The target is a PAS/PAC domain from Propionibacteriaceae.

Target sequence: MEHAELLSRTVDQAGDAIVVIDREGLVRAWNRKAEELFGHKGADMLGEPLTAMIPERLRAPHDKGFKAAMDSGHLASDGRARRTKALRPDGSTVYVTMTFAVVTDAEGQALGSVAVAREWVRDA

Starting minibinder sequence: MSHMMKELSKMSKEEQKAFFSIIEKYRKKSGGNPEEFAKYYDEIEEEMKKKGLKKAVAFYRKILDIAGGNYELFYLKLLKLGKKYLASQ

The predicted pose of the binder on its target:
């Protein structure tokens, strides 16, 4: 009980945005930094696909990459940080540095994925 | 329509009304506090079962599972679904 609460609060209060989606592509975690960075509220995103935050032209590539990752249990990339963009609720774009990992069960089957992100700063 | 609202709509209107009536009952008992509300999770489920609300139980369990122990987010999600439900009447 207290252990589960600590882990839940750890995710929620982590210093970077954390977004978790399950095999079906539905949001399972959307922490405080994800709310600040992407502008979407956790209560709006929980149990929903990521469609609203993905620019329309990037949705098919995202879905293809996500499906491949879920089928294989691993990333095509080595999980290194990548620059990408997302849509805020007002339609504006936020540029982020993101890492991405597949989460697997003990048998190596994909349970979902986790993205960790922070604002991409051009001068940094 | 959102994915969770589509899931909710699989219940009859009568079952949806009963579901939100039970949620509101325990929201009031908890004083609107998510941590206090979480103490009622088992009672809420049992009340739905006693009333034969099978789809409501399944929906309730799905949201609990999706929230993954984050009772504040679970609570806020239920409130937002309730607002959307009331707006659709």
């Amino acid at each position: 009980m207290e252990h589960a609460e600590l882990l839940s609060r750890t995710v929620d209060q982590a210093g970077d945005a954390i977004v978790v989606i399950d095999r079906e592509g539905l949001v399972r975690a959307w922490n405080r930094k994800a709310e600040e960075l992407f502008g979407h509220k956790g209560a709006d995103m929980l149990g929903e696909p990521l469609t609203a935050m993905i620019p329309e032209r990037l949705r098919a590539p995202h879905d293809k990459g996500f499906k491949a990752a879920m089928d294989s249990g691993h990333l095509a990339s080595d999980g290194r940080a990548r620059r990408t963009k997302a849509l805020r609720p007002d339609g504006s774009t936020v540029y982020v540095t993101m890492t991405f990992a597949v989460v697997t069960d003990a048998e190596g089957q994909a349970l979902g994925s986790v993205a960790v992100a922070r604002e991409w700063v051009r001068d940094a | 329509m959102s994915h969770m609202m589509k899931e909710l709509s699989k219940m009859s209107k009568e079952e949806q009304k009963a579901f939100f009536s039970i949620i509101e009952k325990y929201r009031k008992k908890s004083g609107g506090n998510p941590e206090e509300f979480a103490k009622y999770y088992d009672e809420i489920e049992e009340e739905m079962k006693k009333k034969g609300l099978k789809k409501a139980v399944a929906f309730y369990r799905k949201i609990l599972d999706i929230a993954g122990g984050n009772y504040e987010l679970f609570y806020l999600k239920l409130l937002k679904l309730g607002k959307k439900y009331l707006a659709s009447q």

Every structure and binding outcome here is a computational prediction, and none comes from an experiment.

Is the binder's H3→N/A67→L change predicted to make association with the target less stable?

Result: Yes, the modelled association becomes far less stable. In the starting design, which serves as the baseline, H3 rests against target L26 and forms a backbone hydrogen bond with target E48, while A67 grazes target L46. The candidate cannot be placed reliably on the target, and neither replacement can be blamed alone.

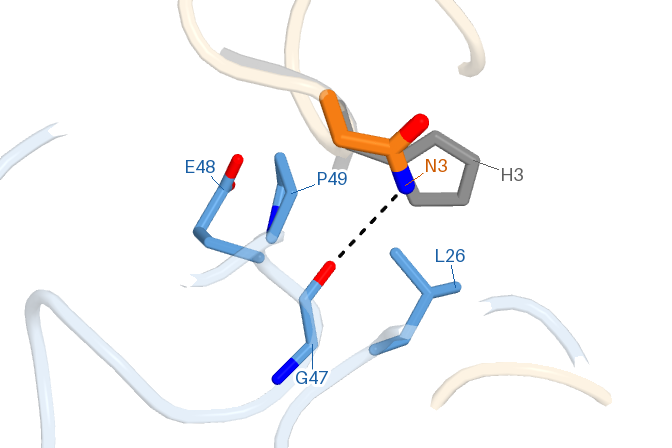
H3→N near target L26, G47, E48 and P49, with the old side chain gray, the new one orange and target residues blue. In every panel, a dashed line is a polar contact in that particular model; the text goes by what most predictions agree on, which may be fewer bonds.

Is the K80→H candidate expected to outperform the baseline at binding?

Result: No, it is predicted to underperform. K80, in binder helix 5, lies against target A43 and D44 and forms a salt bridge with the latter. Histidine keeps only the D44 contact, with a hydrogen bond instead, and binder K77 loses its salt bridge to target E48. Weaker charge pairing probably contributes.

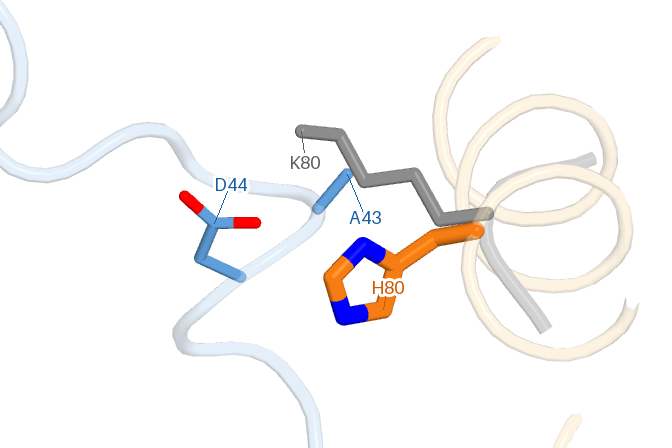
K80→H beside target A43 and D44.

Is S2→K/M4→Y better, worse or the same as the baseline for predicted binding?

Result: Far worse. In the baseline, both binder residues hydrogen-bond to target E48, and M4 sits against target G47. The candidate has no dependable bound arrangement, suggesting that this N-terminal attachment is sensitive to one or both replacements.

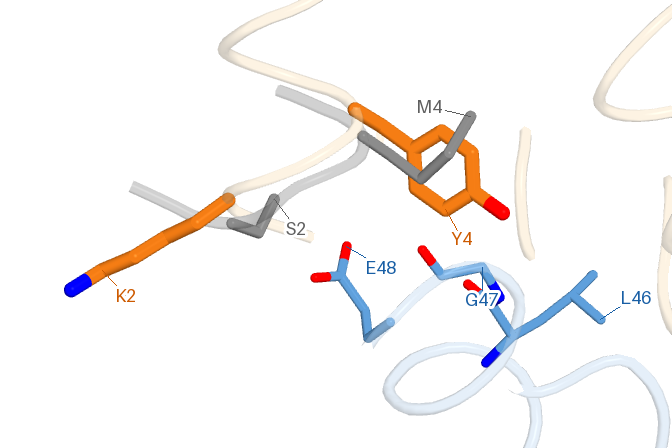
S2→K/M4→Y laid onto the baseline pose, near target L46, G47 and E48.

What is your verdict on N70→D: a help, a hindrance or neither for predicted binding?

Result: A hindrance. N70, in a binder loop, brushes target S8 and D12, whereas aspartate makes no lasting contact. Its negative charge may be unwelcome so near the acidic D12.

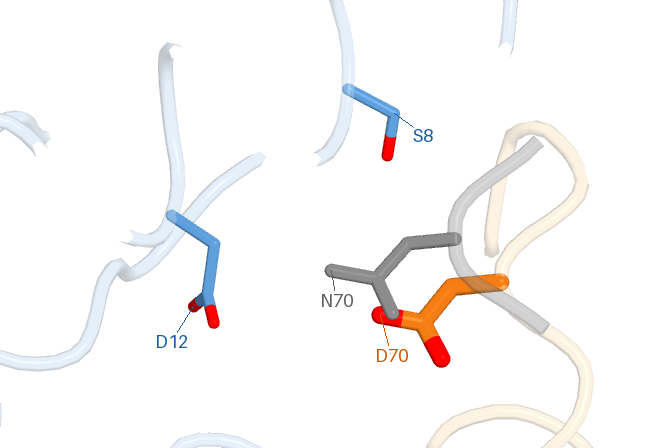
N70→D with target S8 and D12.

True or false: the M4→F candidate is predicted to bind less tightly than the baseline.

Result: True, its predicted binding is much weaker. Methionine in binder helix 1 contacts target G47 and makes a backbone hydrogen bond with target E48, but phenylalanine yields no convincing complex. Both are hydrophobic, so a flexible chain probably fits here better than a rigid ring.

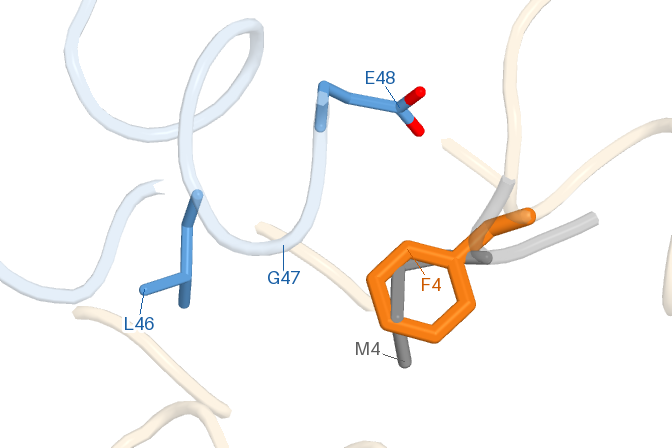
M4→F near target L46, G47 and E48.

Does K62→Y make the modelled association less stable?

Result: No, it is predicted to become more stable. K62, in binder helix 4, has no persistent target contact, while tyrosine lightly touches target L26. A ring beside leucine may add hydrophobic contact, though so faint a touch is an uncertain explanation. This candidate becomes the baseline.

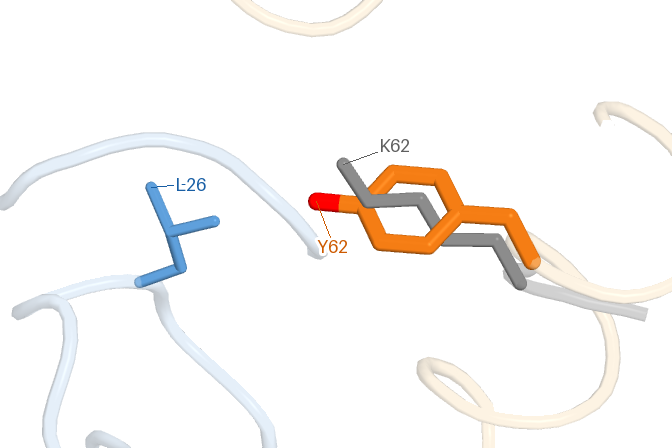
K62→Y beside target L26.

Does N70→T outperform the new baseline in predicted binding?

Result: No, it underperforms badly. Both residues skim target S8, but binder K77 loses its packing against target L46. Threonine branches close to the backbone and may distort the loop leading into helix 5. Since aspartate also fares poorly, both asparagine's shape and its neutrality may matter.

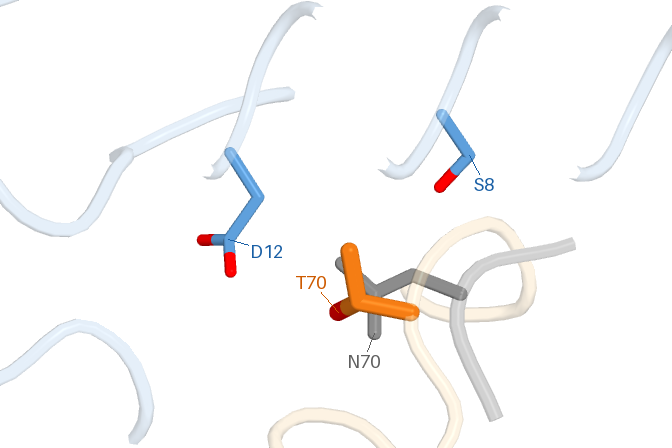
N70→T with target S8 and D12.

Is predicted binding better, worse or the same with I66→R/K80→R?

Result: Much worse. I66, in binder helix 4, nestles against target R28, L46 and G47. Arginine there gains a salt bridge to target D22 but loses G47, while binder R80 keeps the lysine's contacts. Lost hydrophobic fit at position 66 is a plausible cause, although the pair does not isolate it.

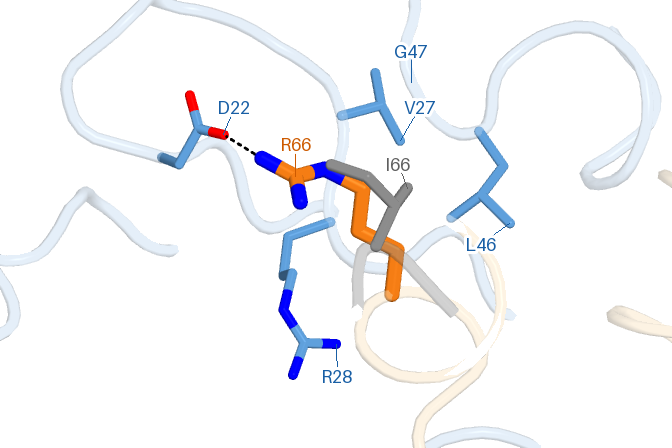
I66→R among target D22, R28, L46 and G47.

Would you call I63→T a help, a hindrance or neither for predicted binding?

Result: A help. Neither side chain at this position in binder helix 4 makes sustained contact with the target, so the contacts do not explain the gain. T63 joins Y62 in the baseline.

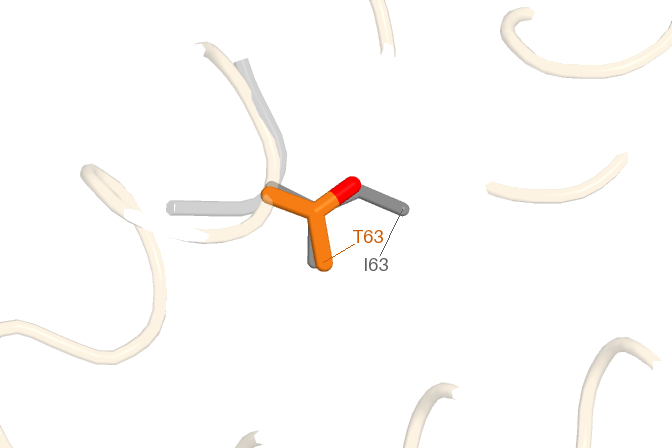
I63→T, with no target residue close enough to draw.

Is I66→D/K80→Y expected to make the association less stable?

Result: Yes, the modelled association is far less stable. In the baseline, I66 lies against target R28 and L46, and K80 pairs with target D44. No trustworthy binding mode emerges for the candidate. Putting a charge beside leucine and removing a salt bridge could both be costly.

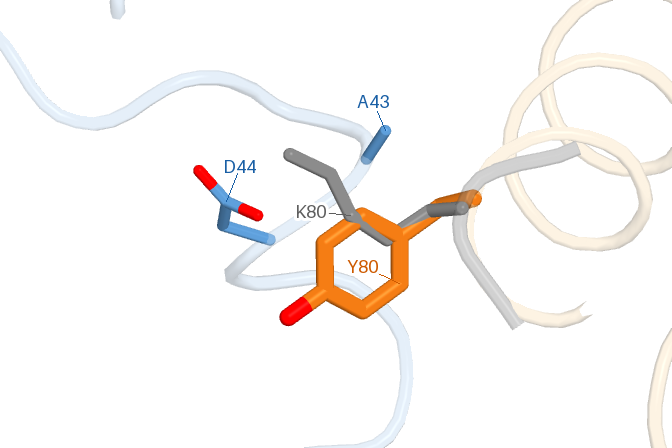
K80→Y laid onto the baseline pose, beside target A43 and D44.

Is the K77→E/K80→H candidate predicted to outperform the baseline at binding?

Result: No, it falls far short. Binder K77 touches target A43 and L46 and hydrogen-bonds to their backbone, while K80 forms the salt bridge to target D44. The candidate has no reliable placement. Glutamate cannot donate those hydrogen bonds, and losing both lysines probably suits this acidic patch poorly.

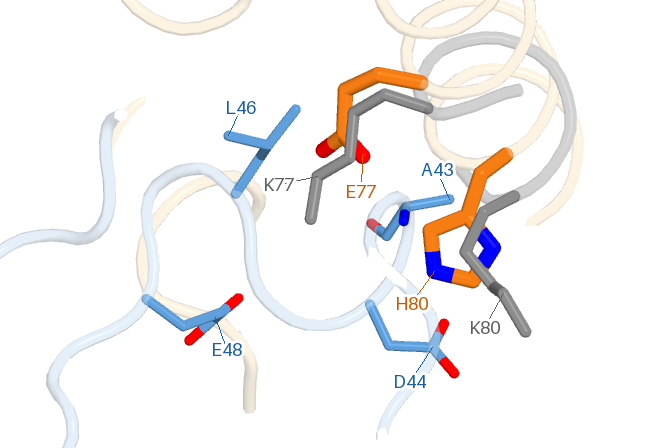
K77→E/K80→H near target A43, D44, L46 and E48.

Is S2→R better, worse or the same as the baseline for predicted binding?

Result: Worse. Binder S2 hydrogen-bonds to target E48. Arginine offers a complementary charge, yet makes only a backbone hydrogen bond there, with no salt bridge. The short serine may simply be better positioned.

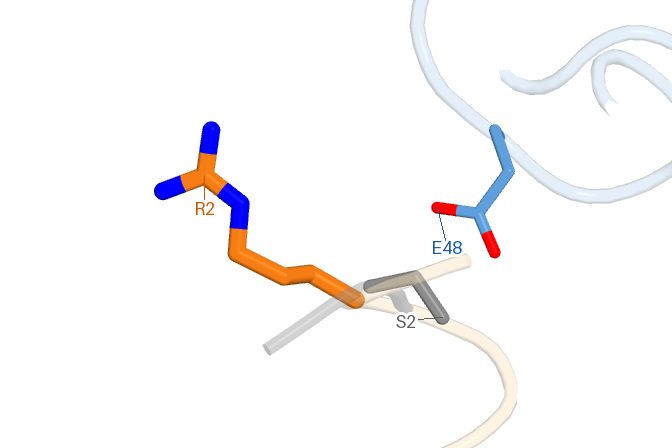
S2→R beside target E48.

What is your verdict on S2→Y/M4→K for predicted binding: help, hindrance or neither?

Result: A large hindrance. The binder's serine and methionine engage target E48 and G47, whereas the candidate finds no well-defined position on the target. Bulk at position 2, charge at position 4, or both may disrupt that fit.

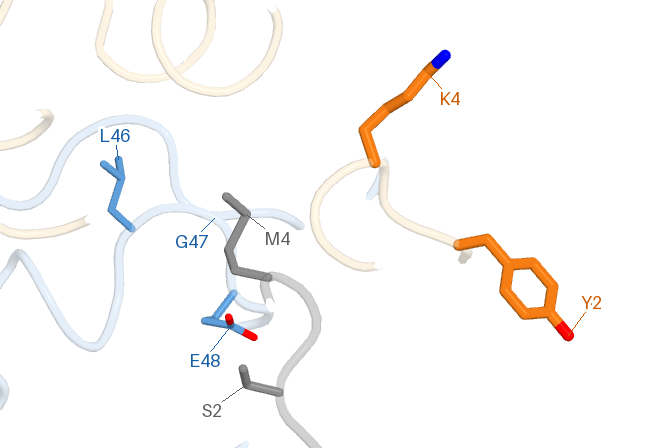
S2→Y/M4→K laid onto the baseline pose, near target L46, G47 and E48.

True or false: E35→K/N70→D is predicted to bind less tightly than the baseline.

Result: True, its computed binding is weaker. E35, in binder helix 3, forms a salt bridge with target R9 despite lying near the like-charged target E5. Lysine engages neither, and binder D70 still brushes target S8 but loses D12. Target R9 gains a hydrogen bond from binder Y71 and a salt bridge from binder E72, apparently without making up the difference.

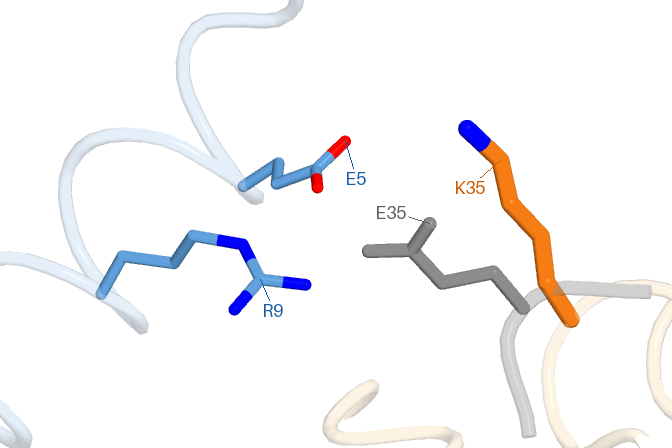
E35→K with target E5 and R9.

Does Y71→R/L73→Q make the modelled association less stable?

Result: No, it is predicted to become more stable. In binder helix 5, Y71 only grazes target E5, whereas arginine forms a salt bridge with it, despite the nearby positive target R9. Glutamine preserves leucine's contacts with target G42 and L46 and adds a hydrogen bond to the backbone of target W30.

Elsewhere, binder I66 regains target G47, binder G69 makes a backbone hydrogen bond with target S8, and binder N70 hydrogen-bonds to target D12. This wider polar network probably helps, though neither replacement can take sole credit. Both enter the baseline.

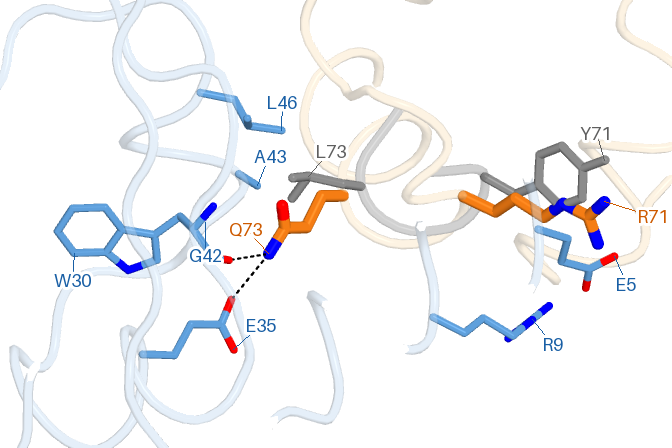
Y71→R/L73→Q among target E5, R9, W30, G42 and L46.

Does M4→I/Q73→Y outperform this baseline in predicted binding?

Result: No, it underperforms by a wide margin. Tyrosine keeps glutamine's contacts, adds packing against target W30 and E35, and hydrogen-bonds to the latter. However, isoleucine loses methionine's contact with target G47, and binder K80 no longer rests against target D44. These losses may outweigh the additions, but the two replacements cannot be judged separately.

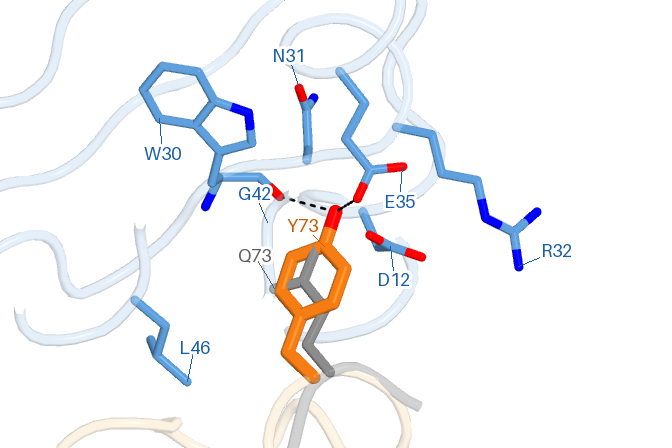
Q73→Y among target W30, E35, G42 and L46.

Is K77→S better, worse or the same for predicted binding?

Result: Worse. The binder's lysine lies along target L46 and hydrogen-bonds to the backbone of target A43 and L46. Serine only contacts A43, probably because it lacks the reach for those bonds. Binder S2 also loses its hydrogen bond to target E48.

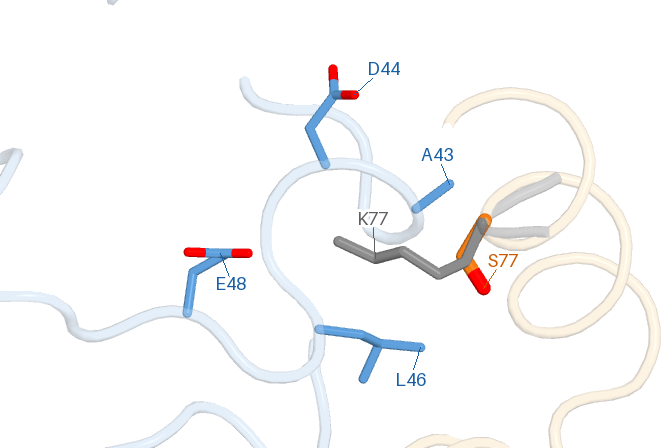
K77→S near target A43, D44, L46 and E48.

Is E35→A in the binder a help, a hindrance or neither for predicted binding?

Result: A hindrance. Glutamate forms a salt bridge with target R9, while alanine has no consistent target contact. This single replacement suggests that the charge pair is worth keeping.

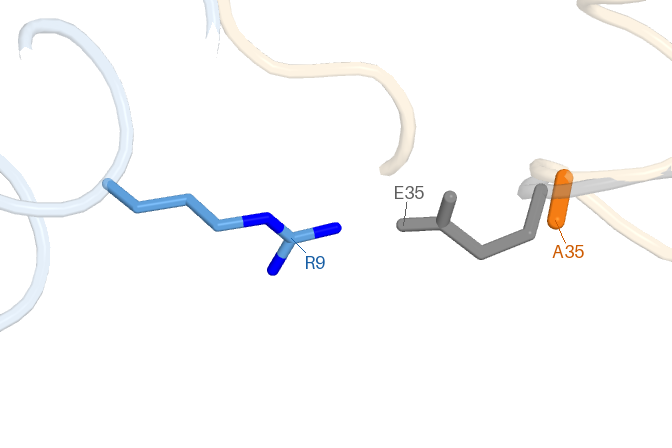
E35→A with target R9.

The best design overall carries K62→Y/I63→T/Y71→R/L73→Q. Its predicted binding is far better than the starting design's, and its interface is modelled with confidence.

Final sequence: MSHMMKELSKMSKEEQKAFFSIIEKYRKKSGGNPEEFAKYYDEIEEEMKKKGLKKAVAFYRYTLDIAGGNREQFYLKLLKLGKKYLASQ

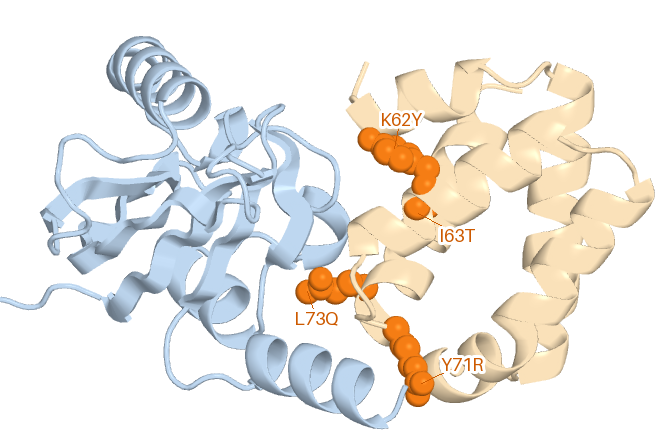
The final complex, with the target pale blue, the binder pale orange and the side chains that differ from the start as orange spheres.

The predictions favor a binder that closely fits target L46, G47 and E48. At the binder's N-terminus, that means a small hydrogen-bonding S2, H3 against target L26, and a flexible, hydrophobic M4. In helix 4, hydrophobic I66 covers the same patch, beside an acidic D65 paired with target R28. In helix 5, they favor long, positive lysines, with K77 reaching the target backbone and K80 pairing with target D44.

Around these contacts, they favor well-placed polar groups: acidic binder E35 for target R9, neutral N70 for target D12, and R71 together with Q73 for target E5 and the W30 backbone. Binder Y62 and T63 also help, for less evident reasons.

The predictions argue against an aromatic ring at binder position 4, arginine at 2, aspartate or threonine at 70, and removing the charges at 35, 77 or 80. A charged residue at 66 also looks unfavorable, though it appears only alongside other replacements.